Our target is a carrier domain-containing protein from Euzebyales, possibly just one domain of it: MTDPSRPSRPDPRIATALRDLFGIPESDLRADAELDADLHLDSLSVVELQVALEESTGVRINPEDPSAIRTLGDLQSVLEAAIATGQPAFPSLKLSEDR

We begin with this nanobody: QVQLVESGGGLVQAGGSLRLSCAASGNISSDYLVGWYRQTPGSQRELVATIEYDEDGYAGNTNYVDSVKGRFTISGDNAKNTVYLQMSSLKPEDTAVYYCNLWEFSSSIWPTGTYWGQGTQVTVSS

Folding the sequences together gives this model.
């Protein structure tokens, strides 16, 4: 057994974002589904997805190798790594001069 | 690295116009997407408009959120490395801090770099 604990379904936040932003049903959310070819996402879709995930998690999504992100499983791994790192998605505003 | 500086915000009466500028410094040698977002206190940032650029600096598709269609126009000037948001028929509901944002892309649909400006305040009085 090399990795019996690997989830076969994406994080609920990914599933919710894909459904809410793009109408992609959960039945299409296989780990091997290609973001471009199978889910029909383009660069704008990915930007919207990244902003939505950063808003829902509060953490910065900044993968070390973006060219390696081709499938939904790759995206799941990137999100898990970003949550483990915990870097805030946006810089904090100074409290004495917010707004 | 890329740095973004917004300008052109201010106070304007309802029905008026403003033009926001997003000046980029640094080298961009990839496809990129420039967006304008806005945020009010206590809310998440809302996408307002985007413009796509190829690696040679030619502008492509633009997109707008429904609430600004017909009133706002996003455009760019390659010679100045600047993207504009022309805002017309402004409403009090357009009051927000406006942020410029740039996404770099290389050989994938996932961004290789992400940059945010510091924001510029737009206040629309009734």
């Amino acid at each position: 057994m090399t990795d019996p604990s690997r989830p076969s379904r994406p994080d609920p936040r990914i599933a919710t974002a894909l459904r809410d932003l793009f109408g992609i049903p959960e039945s299409d959310l296989r780990a091997d589904a290609e973001l471009d070819a199978d889910l029909h996402l383009d660069s704008l879709s990915v930007v919207e997805l990244q902003v939505a995930l950063e808003e829902s998690t509060g953490v910065r999504i900044n993968p070390e190798d973006p060219s390696a992100i081709r499938t939904l499983g790759d995206l799941q791994s990137v999100l898990e790594a970003a949550i483990a790192t915990g870097q805030p998605a946006f810089p904090s505003l100074k409290l004495s001069e917010d707004r | 690295q890329v740095q973004l500086v917004e300008s052109g915000g201010g106070l304007v009466q309802a029905g008026g116009s403003l033009r926001l500028s997003c000046a980029a410094s640094g080298n961009i040698s990839s496809d990129y997407l420039v967006g304008w977002y806005r945020q009010t206190p206590g809310s998440q940032r809302e996408l307002v408009a985007t413009i796509e650029y190829d690696e040679d600096g030619y502008a492509g598709n633009t997109n707008y959120v429904d609430s600004v269609k017909g009133r706002f126009t996003i455009s760019g000037d390659n010679a100045k490395n600047t993207v504009y948001l022309q805002m017309s028929s402004l409403k009090p509901e357009d009051t927000a801090v406006y942020y410029c944002n740039l996404w770099e892309f290389s050989s994938s649909i996932w961004p290789t770099g992400t940059y945010w400006g510091q924001g510029t305040q737009v206040t629309v009085s009734s």

Every structure and binding effect we discuss is a computational prediction, not a measurement. Residues are numbered sequentially along each chain, without an antibody numbering scheme.

The nanobody meets a largely helical surface, mostly through CDR3. Its W110 nestles among target L35, V46, L49, P66, I69 and L75 and hydrogen-bonds to Q50, with binder I109 packed alongside. Binder W103, F105 and, from CDR1, L33 gather around target V47, while the backbone of binder T114 hydrogen-bonds to target R60. The framework joins in, touching target L44, V51, E55 and F90. Each trial modifies the best design so far, which we call the incumbent.

## Trial 1

We first pair W103D with T114W, and the design ranks worse. Binder D103 keeps target V47 but gives up Q50 and V51. The new W114 reaches all three and hydrogen-bonds to target E54, yet binder W110 loses its hydrogen bond to Q50. A charge beside exposed valines may cost more than the added ring repays.

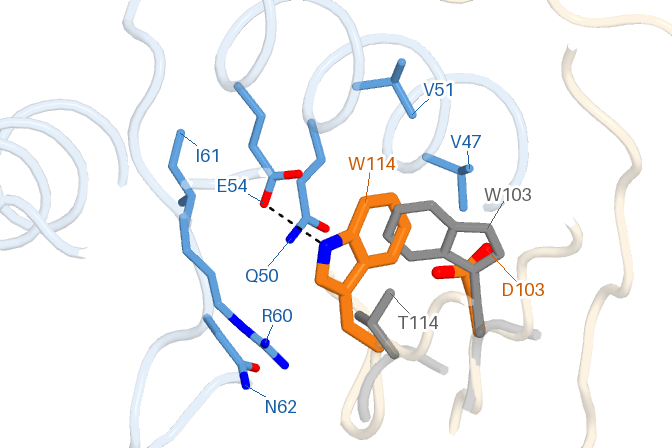
W103D and T114W near target V47, Q50, V51, E54 and R60, with old side chains gray, new ones orange and target residues blue. Only one of the repeated predictions is pictured each time, with dashes for its possible hydrogen bonds; some don't hold up in repeat predictions, and the text doesn't count them.

## Trial 2

At the same positions, W103F and T114S are predicted to improve binding. The smaller ring still covers target V47, Q50 and V51, and the serine adds a side-chain hydrogen bond to target R60 while keeping the backbone one. Binder L33 also picks up target L44. Either change could be responsible, and both go forward.

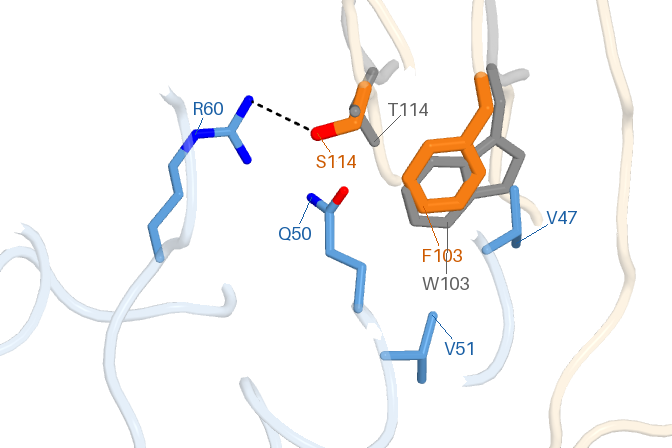
W103F and T114S with target V47, Q50, V51 and R60.

## Trial 3

F103Y together with F105L is expected to hurt. Tyrosine keeps the contacts of binder F103, but where F105 rested on target S43 and V47, leucine only grazes V47. Binder T50 and N63 also let go of target L44. Losing the ring at 105 is a plausible cause, though the new hydroxyl may contribute.

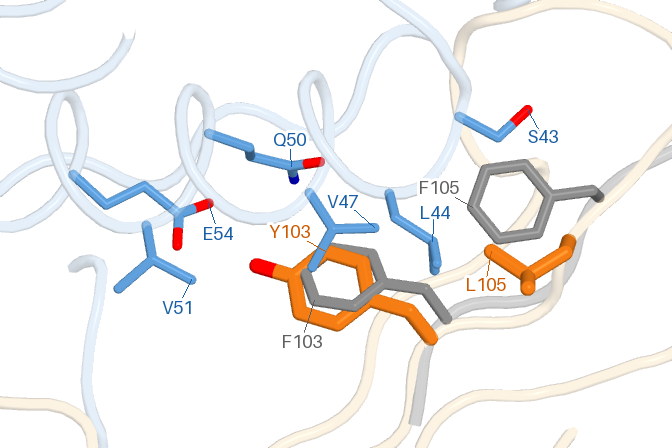
F103Y and F105L beside target S43, V47, Q50 and V51.

## Trial 4

With F103I and I109F, predicted binding is reduced. Binder F109 adds target L41 and D42 to the isoleucine's L35, D36 and V46. Meanwhile binder I103 retains only target V47, and the framework loses contacts with target L44 and E55. The extra reach at 109 may not make up for those losses.

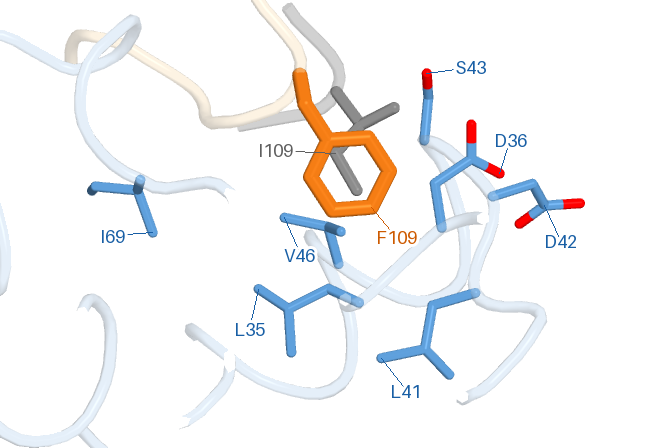
I109F among target L35, D36, L41, D42 and V46.

## Trial 5

Next come I109Y and P111I, which rank far worse. In the incumbent, I109 lies against target L35, D36 and V46, while P111 merely brushes the surface. The variant cannot be placed reliably, so we have no new contacts to read. Perhaps proline's rigid backbone helps position its neighbour, binder W110.

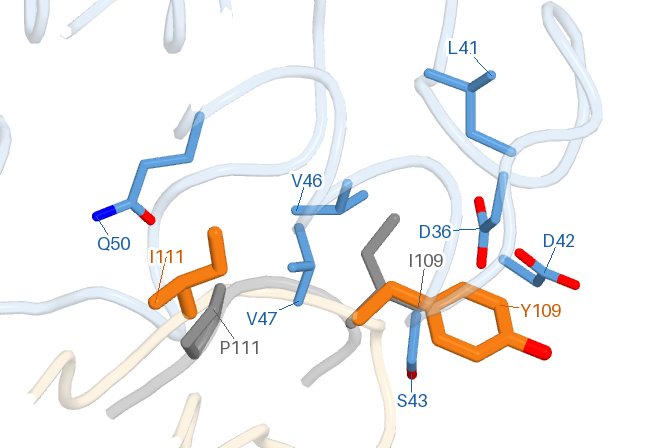
I109Y and P111I laid onto the earlier design's pose, near target D36, L41, V46 and Q50.

## Trial 6

L33I, on its own, ranks better. This CDR1 side chain keeps target L44 and trades V47 for S43. Isoleucine is the same size as leucine but branches closer to the backbone, so the gain probably comes from a better fit in shape. I33 joins the incumbent.

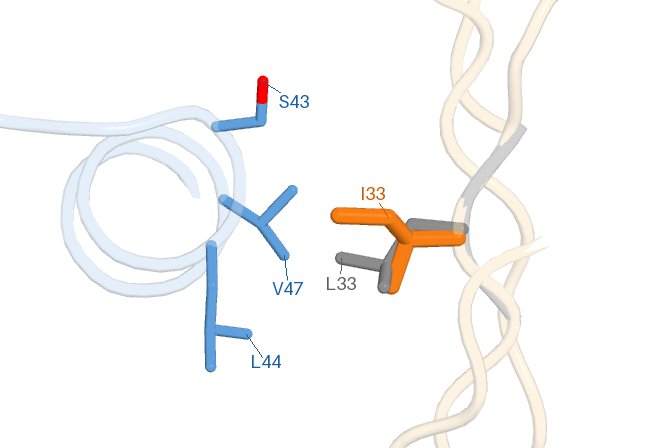
L33I against target S43, L44 and V47.

## Trial 7

S107A and S114G are predicted to impair binding. Binder position 107 has no stable contact either way. Glycine at 114 keeps the backbone hydrogen bond to target R60 but loses the side-chain one, and binder I109 leaves target L35. Although binder G113 gains a backbone bond to R60, those losses or a floppier loop may outweigh it.

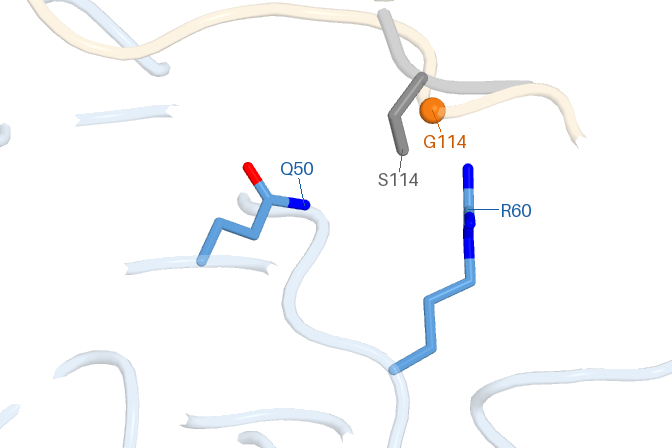
S114G near target Q50 and R60.

## Trial 8

I109L leaves predicted binding essentially unchanged. Leucine holds the same target L35, D36 and V46 and adds D42, suggesting that this patch accepts either branched hydrophobic side chain. An added contact need not bring an advantage, and the incumbent keeps I109.

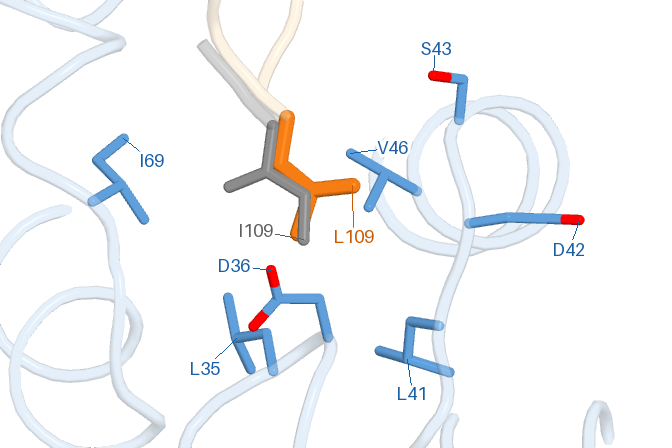
I109L among target L35, D36, D42 and V46.

## Trial 9

Over in CDR2, T50Y ranks worse. Both side chains touch target L44, but with tyrosine the neighbours suffer: binder I33 loses target S43, binder L47 loses target E48, and binder N63 loses target L44. The large ring seems to crowd a spot where threonine fits.

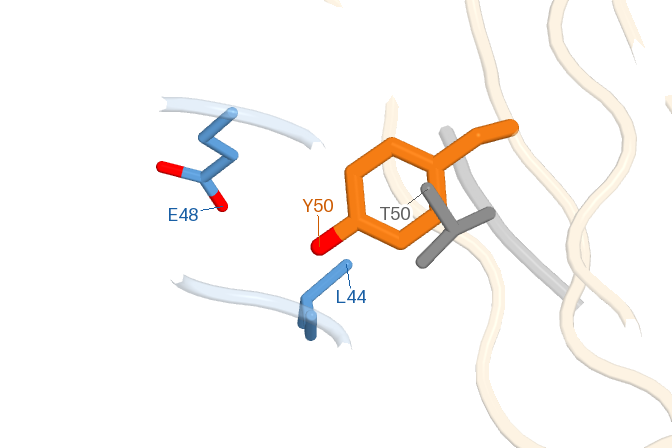
T50Y beside target L44 and E48.

## Trial 10

Combining I33V with I109S sharply reduces predicted binding. Valine no longer holds target S43 and L44. Serine gives up the isoleucine's packing on target L35, D36 and V46, only skimming V46 and I69. Both side chains shrink, likely leaving hydrophobic surface uncovered in separate places.

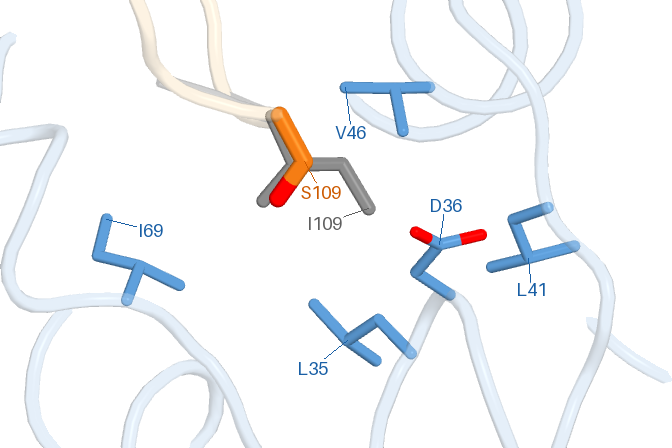
I109S with target L35, D36, V46 and I69.

## Trial 11

I33F and F103W are expected to hurt considerably. Locally, little looks amiss: binder F33 adds target V47, and W103 keeps target V47, Q50 and V51. However, binder T50 and N63 lose target L44, and binder P111 loses target V46. Two enlarged side chains converging on V47 may push the surrounding interface apart.

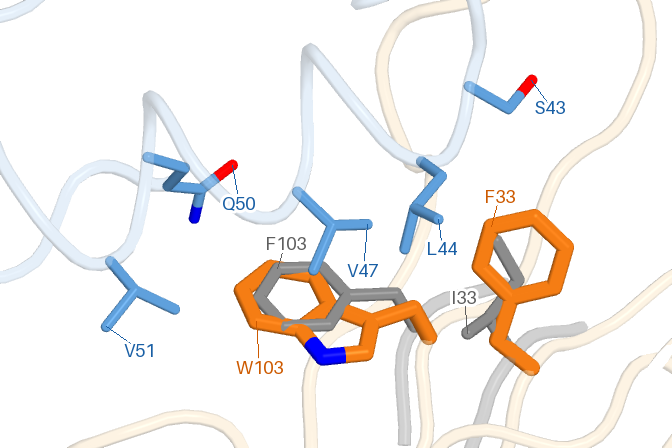
I33F and F103W around target S43, L44, V47, Q50 and V51.

## Trial 12

T112V ranks about level with the incumbent. Swapping a hydroxyl for a methyl preserves the contact with target P66, so that hydroxyl appears dispensable. Nearby, binder I109 exchanges target L35 and D36 for D42. We stay with T112.

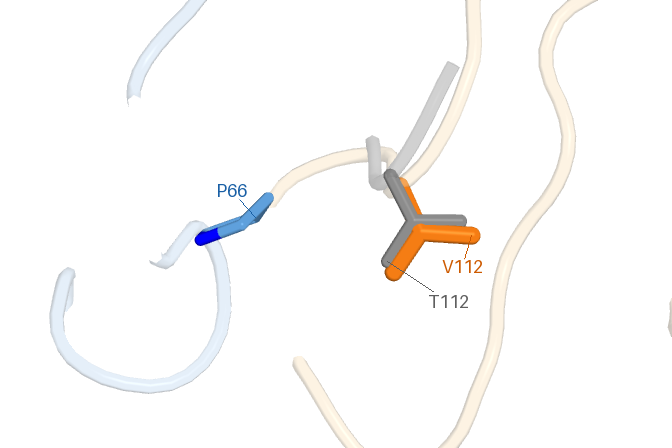
T112V next to target P66.

## Trial 13

F105Q with P111L is predicted to impair binding severely. Glutamine loses the ring's hold on target S43 and V47, and binder residue 111 moves from target V46 to V47. The whole pose shifts, and binder I109 and W110 lose target L35 and L49, respectively. New hydrogen bonds to target E55, N62 and P66 apparently cannot replace that packing.

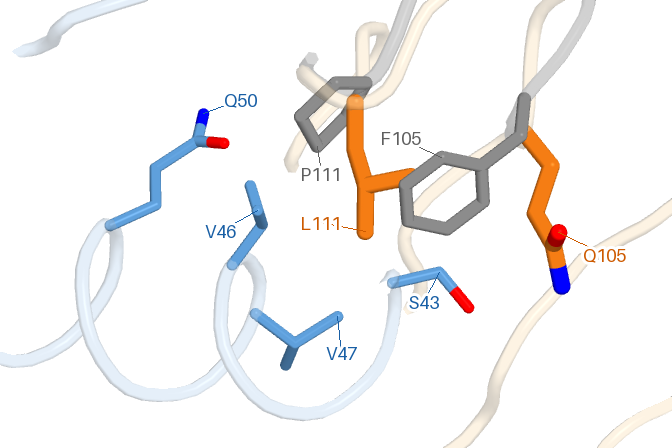
F105Q and P111L near target S43, V46, V47 and Q50.

## Trial 14

Another pair at these positions, F105N and P111I, ranks far worse. It removes the ring that covered target S43 and V47 and the proline that met target V46. No trustworthy bound arrangement emerges, so contacts cannot tell us which change matters more.

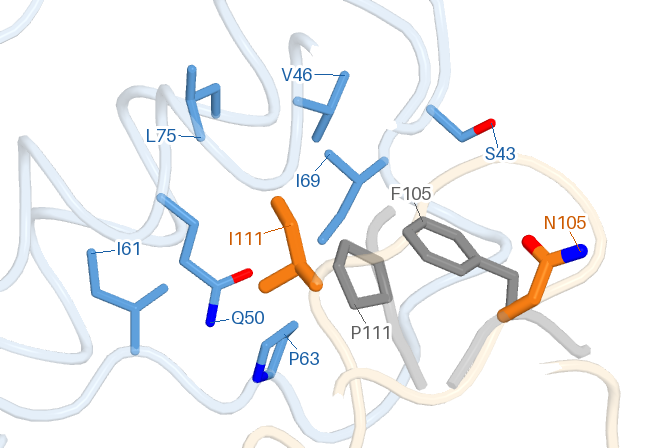
F105N and P111I with target S43, V46, Q50 and I69.

## Trial 15

Back in CDR1, S30N makes no appreciable difference to predicted binding. Neither serine nor asparagine engages the target steadily, which fits a position outside the interface. The incumbent retains S30.

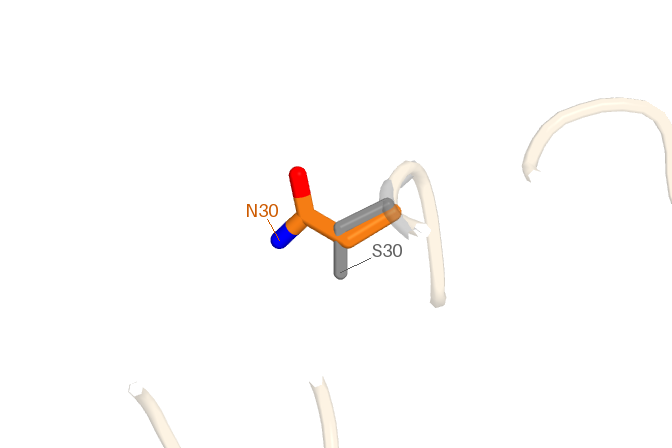
S30N, with no target residue close enough to draw.

## Trial 16

When F103Y is paired with S108G, the design ranks worse. Tyrosine still covers target V47, Q50 and V51, while glycine drops the serine's contact with target S67. A hydroxyl may be unwelcome beside the valines, but these contacts do not settle the cause.

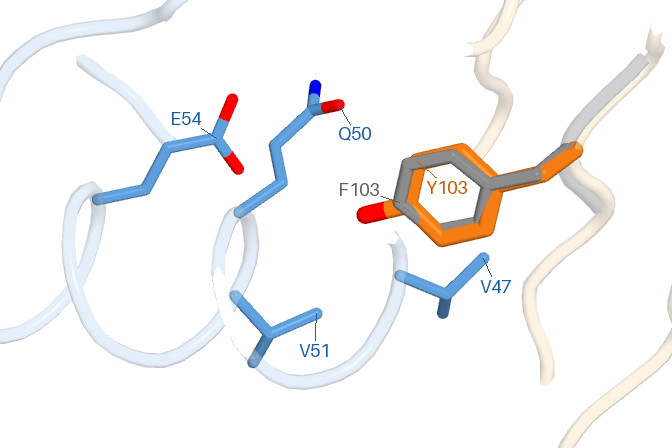
F103Y against target V47, Q50, V51 and E54.

## Trial 17

F103Y returns with F105E, and predicted binding is greatly reduced. The tyrosine now hydrogen-bonds to the backbone of target S43, keeping V47 but leaving Q50 and V51. Glutamate loses target V47 and scarcely reaches S43. A charged side chain is probably a poor substitute for a ring on this greasy helix face.

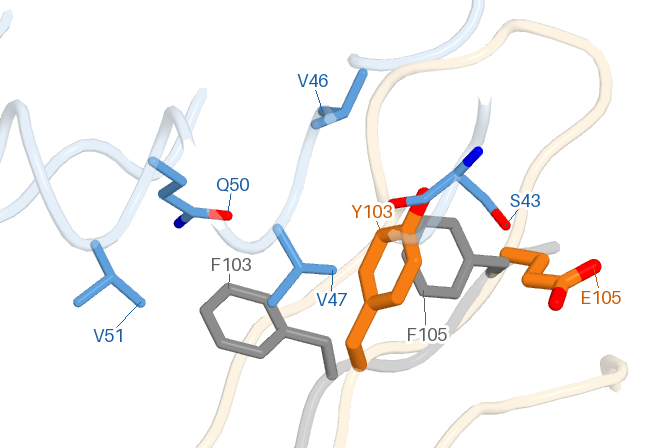
F103Y and F105E beside target S43, V47, Q50 and V51.

## Trial 18

S108G with S114R is expected to help. Glycine again gives up target S67. Arginine loses the serine's hydrogen bonds to target R60, but lies along E54 and R60, forms a salt bridge with E54 and hydrogen-bonds to the backbone of target A89. These gains plausibly outweigh the nearby positive charge of R60, although neither change is tested alone. Both enter the incumbent.

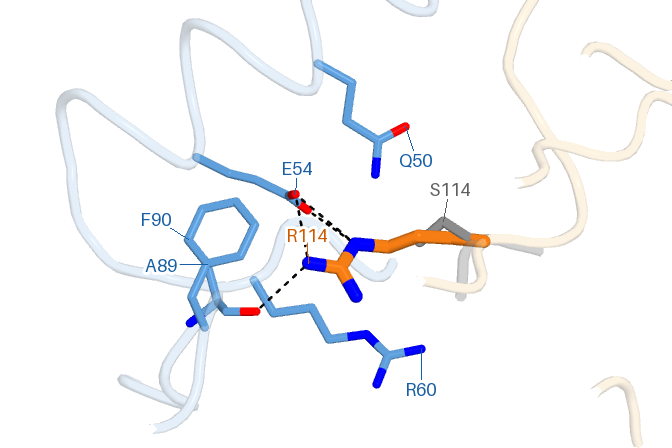
S114R among target E54, R60, A89 and F90.

## Trial 19

I33L and S107Q together rank far worse. Glutamine, like the serine before it, only brushes target S67. Leucine swaps target S43 back for V47, while binder T50 and N63 lose target L44 and binder L47 loses target E48. This agrees with the earlier preference for I33, though Q107 may share the blame.

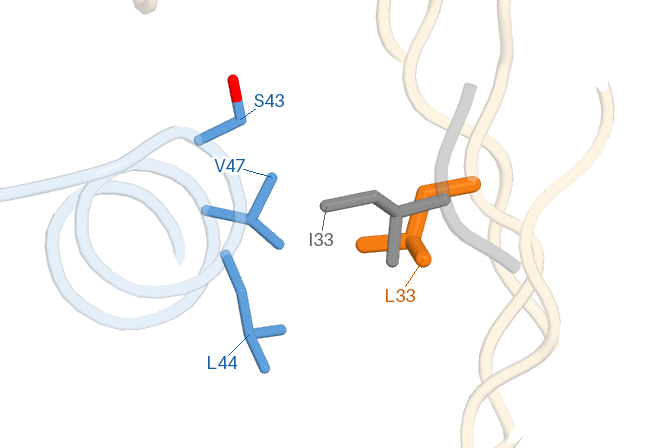
I33L beside target S43, L44 and V47.

## The resulting design

The best design comes from trial 18, carries L33I, W103F, S108G and T114R relative to the start, and ranks far better than that starting point: QVQLVESGGGLVQAGGSLRLSCAASGNISSDYIVGWYRQTPGSQRELVATIEYDEDGYAGNTNYVDSVKGRFTISGDNAKNTVYLQMSSLKPEDTAVYYCNLFEFSSGIWPTGRYWGQGTQVTVSS

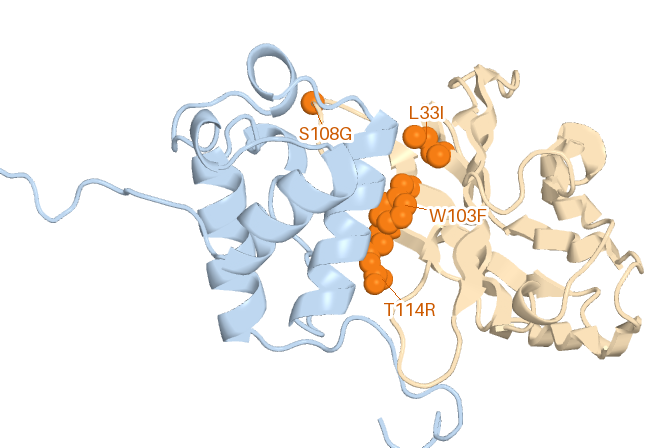
The whole final complex, with the target pale blue, the binder pale orange and side chains that differ from the start as orange spheres.

So what does this target want? The predictions favor closely fitted hydrophobic packing with polar contacts alongside. Binder W110 is the apparent anchor, set among target L35, V46, L49, P66, I69 and L75, though no trial replaces it. Beside it, binder position 109 takes isoleucine or leucine, and phenylalanines at 103 and 105 cover the helix around target V47. Near target L44, the preferred binder residues are I33 and the compact T50. At binder 114, the favored design, which also carries G108, has an arginine reaching target E54 and A89, while its framework R45 pairs with target E55.

The predictions discourage extra bulk at binder 33 and 50, polar or charged replacements for the rings at 103 and 105, shorter side chains at 33 and 109, and the loss of P111. Of those warnings, only the one at position 50 rests on a single change; the others come from pairs and are less certain.